User: The target, a DUF192 domain-containing protein from a Chloroflexaceae bacterium, has a lone tryptophan within the binding site. How does this 89-residue minibinder sit around it?

Target: MPVPSLRSSPVPTSVPTPTLAPTPAVPNVLPVIPITIGDHTLQAEVVSTFATRAQGLMYREELAADQGMLFVFADDQLRNFWMRNTRIPLSIAYLDADQRIINILDMEPFDESLYPSAAPARYALEVNQGWFAERGIVAGDLVELILPDDLVIE

Starting binder: DYDEIIRELKGRLSYRELDQLYNLIIGFQYKAEDKVIENGNDEELRKYYEEKLEELLEIVASGDVEAAMEFAKKILPDSFPDEYPISIQ

Reply: That tryptophan, W82, lies against binder Y30 and I88, while the binder's tail pairs with the target backbone at N80 and W82. Elsewhere, binder helices 1 and 2 meet target F50, and helices 2 and 3 hold a proline-rich target loop running from V15 to P22. All structures and binding changes here are computed predictions rather than observations.

User: Taking the best design so far as the parent each time, estimate whether E50→D improves, impairs or maintains binding.

Reply: It likely impairs predicted binding, so E50 stays. This helix 3 glutamate lies against target T19 and L20. Aspartate keeps L20 and forms a hydrogen bond to its backbone, but loses T19, and binder L57 loses target P18. The shorter side chain probably fits the loop less well, despite the new bond.

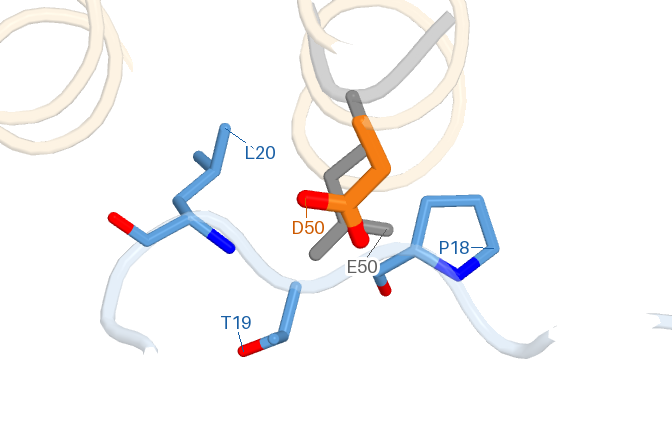
E50→D near target P18, T19 and L20, with the old side chain gray, the new one orange and target residues blue. Throughout, dashed lines are the polar contacts of just the one model drawn; the description keeps to bonds found in a majority of the models.

User: Does E33→P reduce the binder's affinity for the target?

Reply: Yes, predicted affinity falls sharply, and the mutant is dropped. In the parent, E33 rests on target L20 from helix 2. With proline, no reliable bound arrangement emerges. Proline lacks the backbone NH needed for helical hydrogen bonding, so it may distort a helix that carries much of the interface.

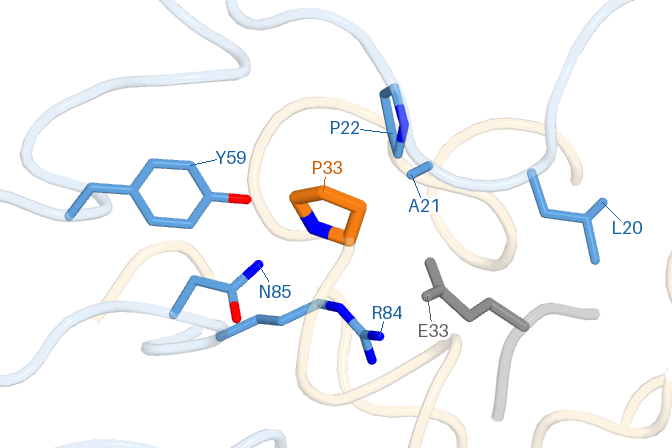
E33→P overlaid on the parent's pose, near target L20, A21 and P22.

User: Is the Y30→H mutant predicted to improve on the parent?

Reply: No, it is a predicted step backward, so tyrosine stays. From helix 2, Y30 touches target P22, M58, W82 and R84. Histidine keeps the last two and hydrogen-bonds to R84, but gives up P22 and M58. The larger ring seems valuable because it bridges the loop and the target's folded body.

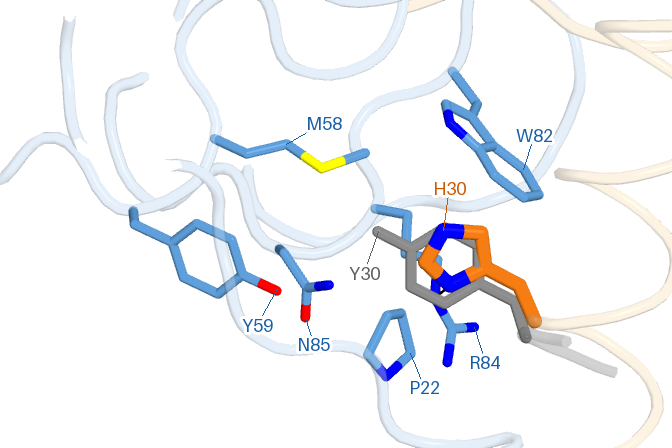
Y30→H among target P22, M58, W82 and R84.

User: Do D34→H and E54→I together improve, impair or maintain binding?

Reply: They likely impair it severely in the model, and neither is kept. D34 in helix 2 forms a salt bridge with target R84, although it also sits near the like-charged E112. E54 in helix 3 touches target P18. The mutant's placement is uncertain. Losing the bridge is a plausible cause, but the two substitutions cannot be judged separately.

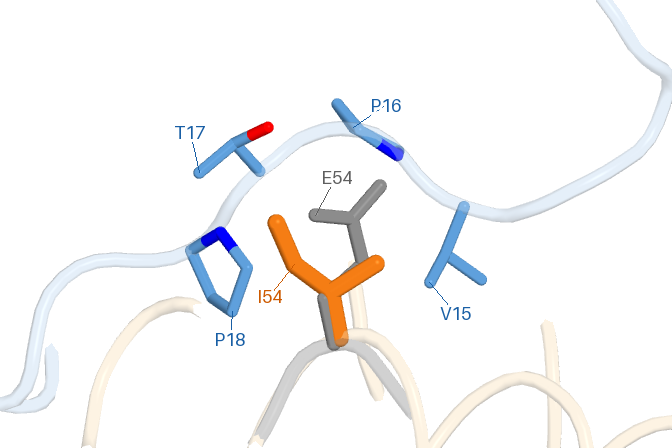
E54→I overlaid on the parent's pose, beside target V15 to P18.

User: Does E33→A lower affinity?

Reply: No, predicted affinity seems steady, and the parent is unchanged. Alanine touches target L20 just as glutamate does, so the carboxylate appears dispensable in this parent. Alanine also suits helices, which supports the idea that proline's trouble lies in the backbone.

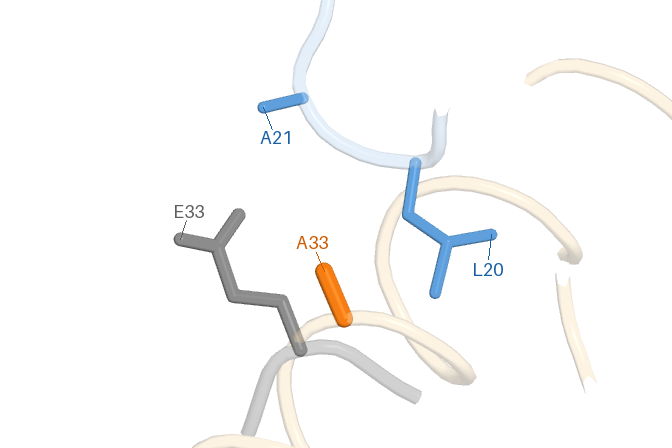
E33→A beside target L20 and A21.

User: Is E54→A expected to be an improvement on the parent?

Reply: Yes, a predicted improvement, and this mutant becomes the parent. Both side chains touch target P18, so the contacts do not explain the gain. Perhaps a small, helix-favoring residue suits the nonpolar proline ring better than a charged one.

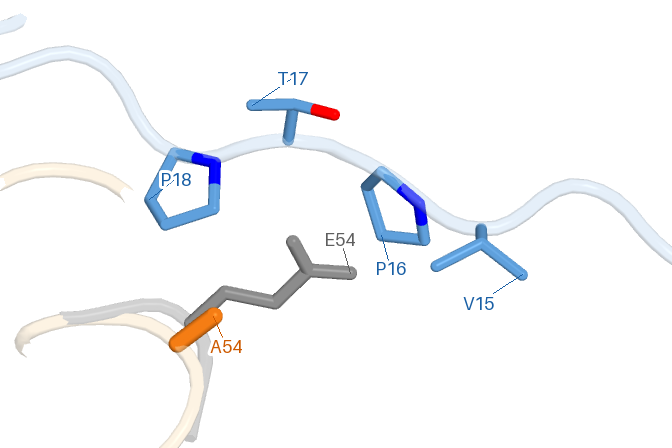
E54→A beside target V15 to P18.

User: Estimate the effect of D1→S on binding.

Reply: It likely maintains predicted binding, and is not adopted. At the binder's N-terminus, D1 only grazes target P16, and serine has no lasting contact. There seems little to gain or lose in this exchange.

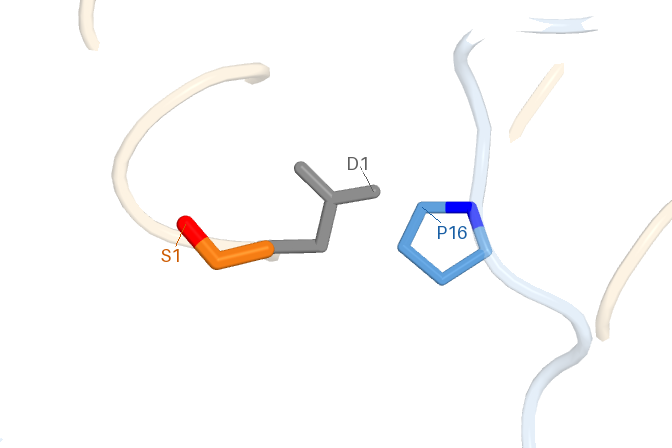
D1→S near target P16.

User: Does combining Y15→V with E50→H reduce affinity?

Reply: No, predicted affinity rises, and both enter the parent. In helix 2, Y15 touches target F50, A74, D75 and E154, with hydrogen bonds to R53 and the E154 backbone. Valine keeps only A74 and D75. At binder position 50, histidine retains target L20, trades T19 for T17 and hydrogen-bonds to the P18 backbone.

The surroundings shift too. Binder K10 reaches target E154, I26 reaches P22, and E33 bonds to T19. Meanwhile binder D19 loses a salt bridge to target R79, Q29 its bond to the T19 backbone, and A32 its contact with L20. This mutant alone cannot show which substitution helps.

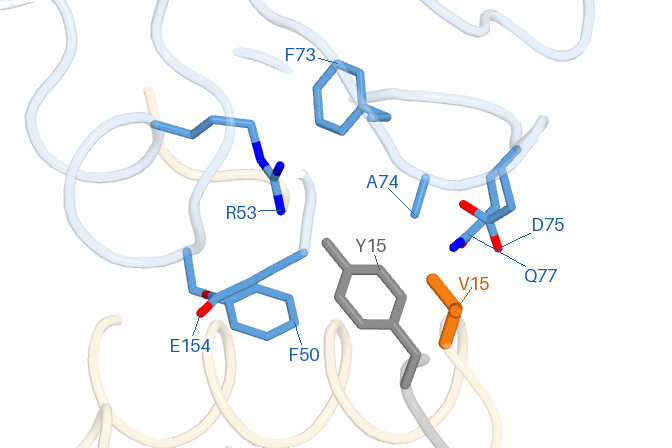
Y15→V near target F50, R53, A74, D75 and E154.

User: Is Q29→H predicted to outdo this parent?

Reply: No, it is a large predicted step backward, and Q29 stays. This helix 2 glutamine touches target P22 and bonds to the L20 backbone, whereas histidine touches only A21. Nearby, binder E33 loses its hold on T19 and its bond to the L20 backbone. A rigid ring may displace the loop where a flexible amide accommodates it.

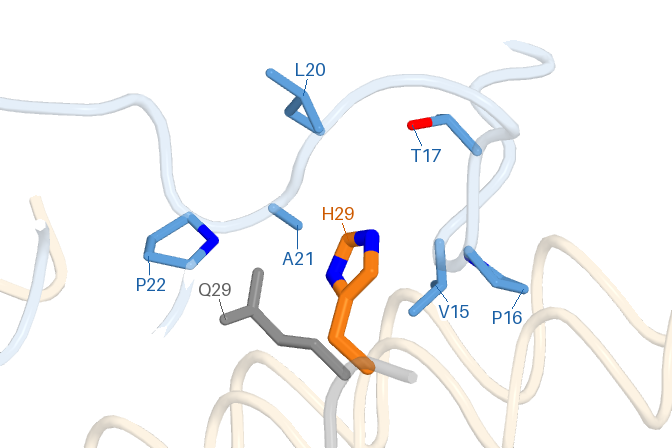
Q29→H beside target L20, A21 and P22.

User: Would H50→R improve, impair or maintain binding?

Reply: It likely maintains it in the model, so histidine remains. Arginine keeps the hydrogen bond to the target's P18 backbone but no longer rests on T17 or L20. Binder R46 picks up L20, while binder K10, E33 and K47 lose contacts with E154, T19 and T17, respectively. The shared backbone bond may be what makes the two residues comparable.

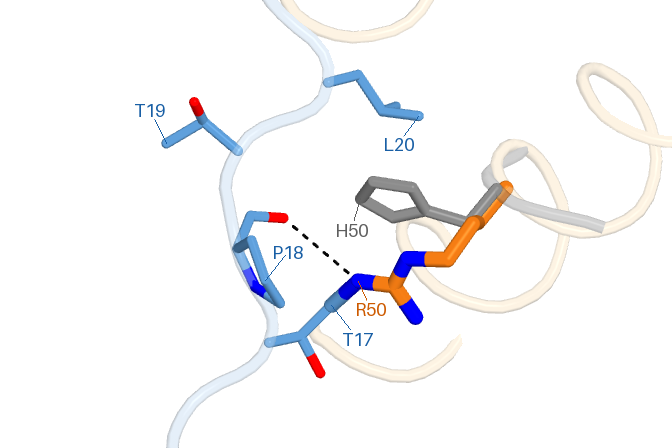
H50→R beside target T17 to L20.

User: Does D3→E weaken affinity for the target?

Reply: No, predicted affinity increases, and E3 joins the parent. In helix 1, D3 only brushes target A51. Glutamate lies against A25 and hydrogen-bonds to its backbone. The charge is the same, so the extra methylene probably supplies useful reach. Binder Q29 loses its bond to the L20 backbone, which suggests that this bond is not essential.

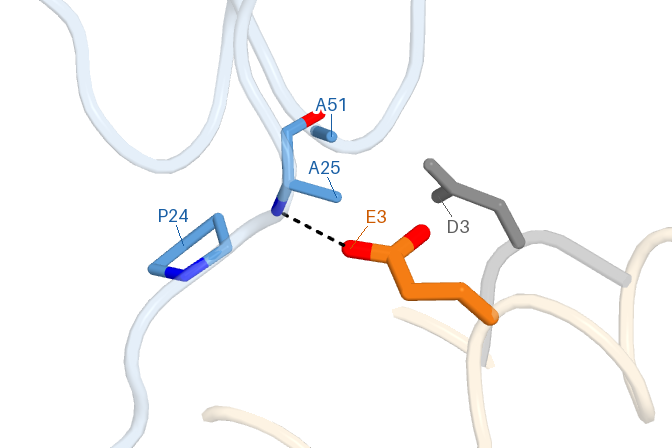
D3→E near target P24, A25 and A51.

User: Is the reversal V15→Y predicted to improve on the parent?

Reply: No, the two are predicted to be roughly equal, and valine stays. Binder V15 touches target A74, and tyrosine adds E154 without apparent benefit. The position seems tolerant, which points to E50→H as the likelier source of the earlier paired gain, although the parent has since changed.

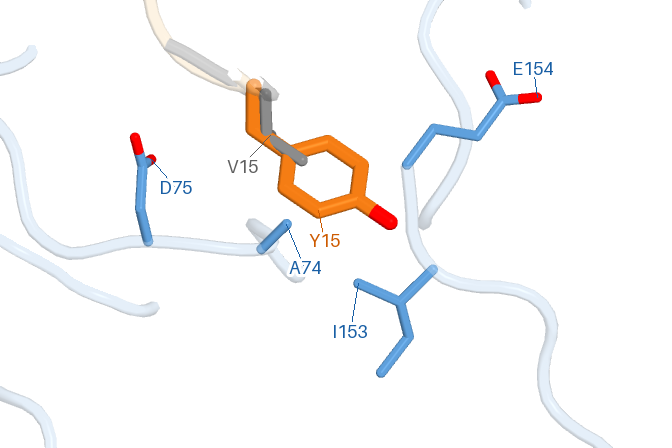
V15→Y near target A74, D75 and E154.

User: Estimate whether D19→Q improves, impairs or maintains binding.

Reply: It likely impairs predicted binding severely, and is rejected. In this parent, D19 on helix 2 lies against target F50 and forms a salt bridge with R53. The mutant has no dependable docked position. Glutamine is longer and neutral, so the loss suggests that a compact negative charge matters here.

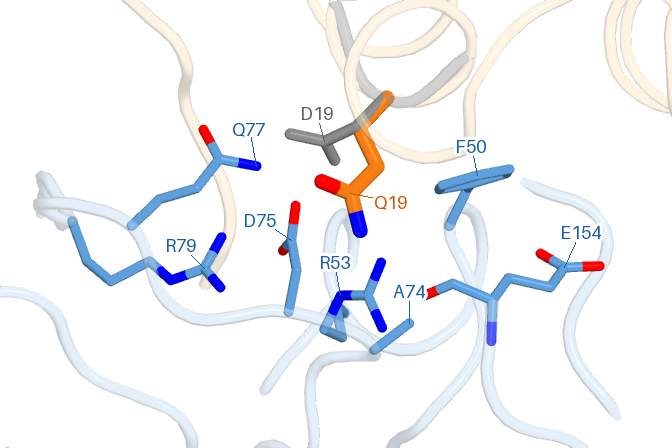
D19→Q overlaid on the parent's pose, near target F50, R53 and R79.

User: Do D19→M and Q29→Y together reduce affinity?

Reply: Yes, predicted affinity drops steeply, and neither is carried forward. Methionine cannot replace the salt bridge to target R53, and tyrosine puts a large ring where Q29 meets target P22. The model settles on no convincing complex. Both positions fare badly with other single substitutions, so either or both could be responsible.

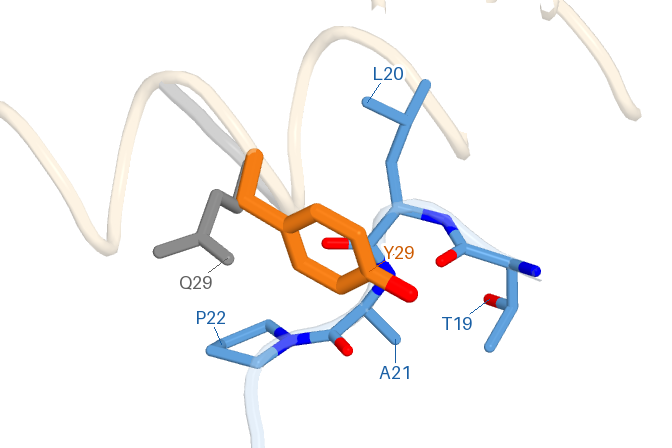
Q29→Y overlaid on the parent's pose, beside target T19 to P22.

User: Is the E43→Y mutant expected to be an improvement?

Reply: No, it is a major predicted step backward, so E43 stays. From helix 3, E43 touches target P16 and T17 and hydrogen-bonds to both the side chain and backbone of T17. Tyrosine merely rests on T17. Binder Q29 regains its bond to the L20 backbone, but E3 loses A25 and K47 loses T17. The carboxylate probably pins the loop in a way the ring cannot.

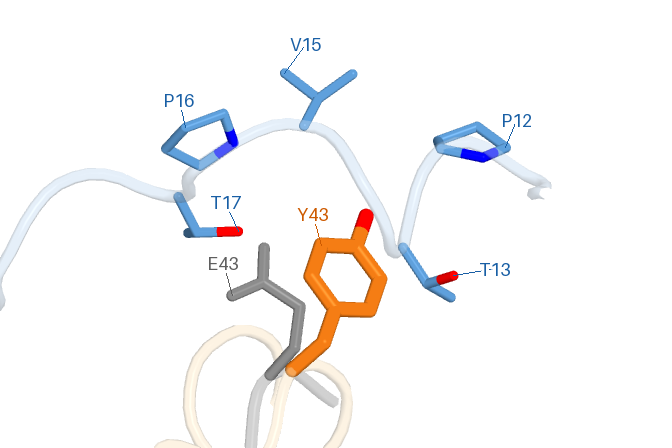
E43→Y near target V15, P16 and T17.

User: Do K31→H and Y49→V improve, impair or maintain binding as a pair?

Reply: They likely impair it greatly in the model, and both are discarded. K31 in helix 2 forms a salt bridge with target E112, and Y49 in helix 3 lies against target L20. The mutant cannot be placed with confidence. Histidine is shorter and mostly neutral, and valine offers less surface, but their separate effects are unknown.

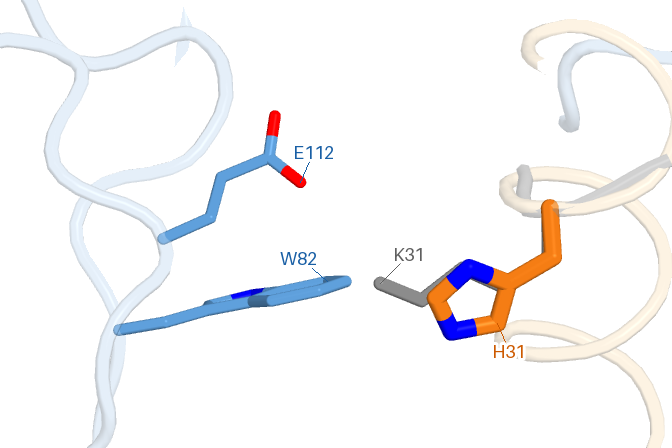
K31→H overlaid on the parent's pose, near target W82 and E112.

User: Does E33→K reduce the binder's affinity?

Reply: Yes, predicted affinity falls a long way, and E33 stays. In this parent it touches target T19 and L20, bonding to T19 and the L20 backbone. Lysine touches only A21, and binder E43 loses its P16 contact and its bonds to T17. Since alanine is tolerated in the starting design, the long, positive side chain may be unsettling the loop, beyond simply removing the carboxylate.

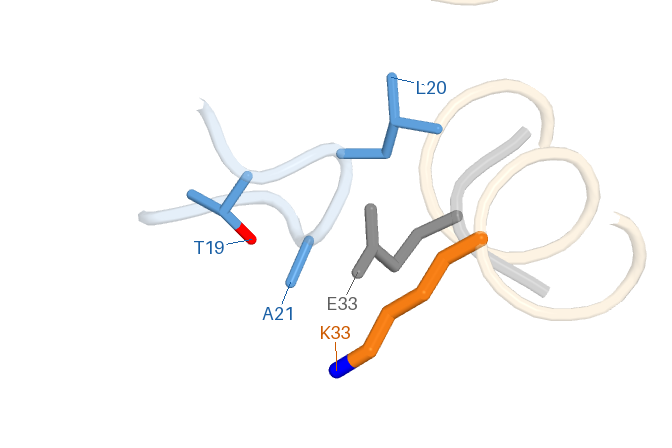
E33→K beside target T19, L20 and A21.

User: Which design comes out best overall?

Reply: The one carrying D3→E, Y15→V, E50→H and E54→A. It is predicted to bind far better than the starting design, with a confidently modelled interface.

Final binder: DYEEIIRELKGRLSVRELDQLYNLIIGFQYKAEDKVIENGNDEELRKYYHEKLAELLEIVASGDVEAAMEFAKKILPDSFPDEYPISIQ

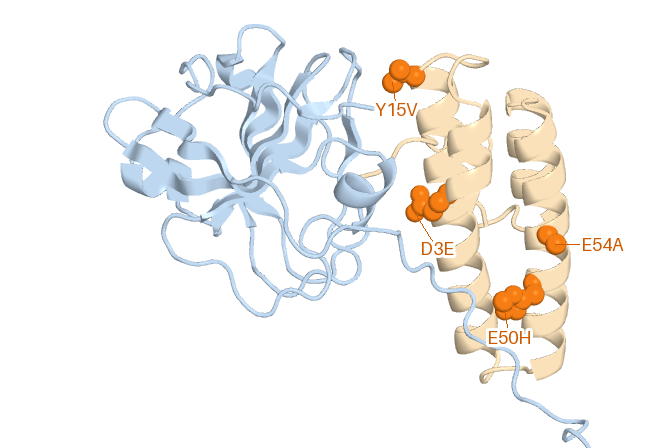
The whole final complex, with the target pale blue, the binder pale orange and side chains that differ from the start as orange spheres.

User: What does this target want from a binder?

Reply: The predictions favor a close, partly polar fit along the target's proline-rich loop. That means glutamate at binder position 3 to reach A25, glutamate at 43 to bond with T17, and histidine or arginine at 50 to bond with the P18 backbone. They also favor a small alanine at 54, glutamine at 29, and glutamate at 33, where alanine is tolerated in the starting design.

Against the folded body, they favor a large aromatic at binder position 30, spanning target P22, M58, W82 and R84, and aspartate at 19 facing R53. Binder K31, D34 and Y49 are worth retaining, though the evidence comes only from paired substitutions. The contacts of binder I6 and Y22 with F50, and of the tail around W82, persist but are untested. Binder positions 1 and 15 appear more forgiving.

The predictions argue against proline or lysine at binder position 33, rings at 29 or 43, a smaller ring at 30, aspartate at 50, and removing the negative charge at 19.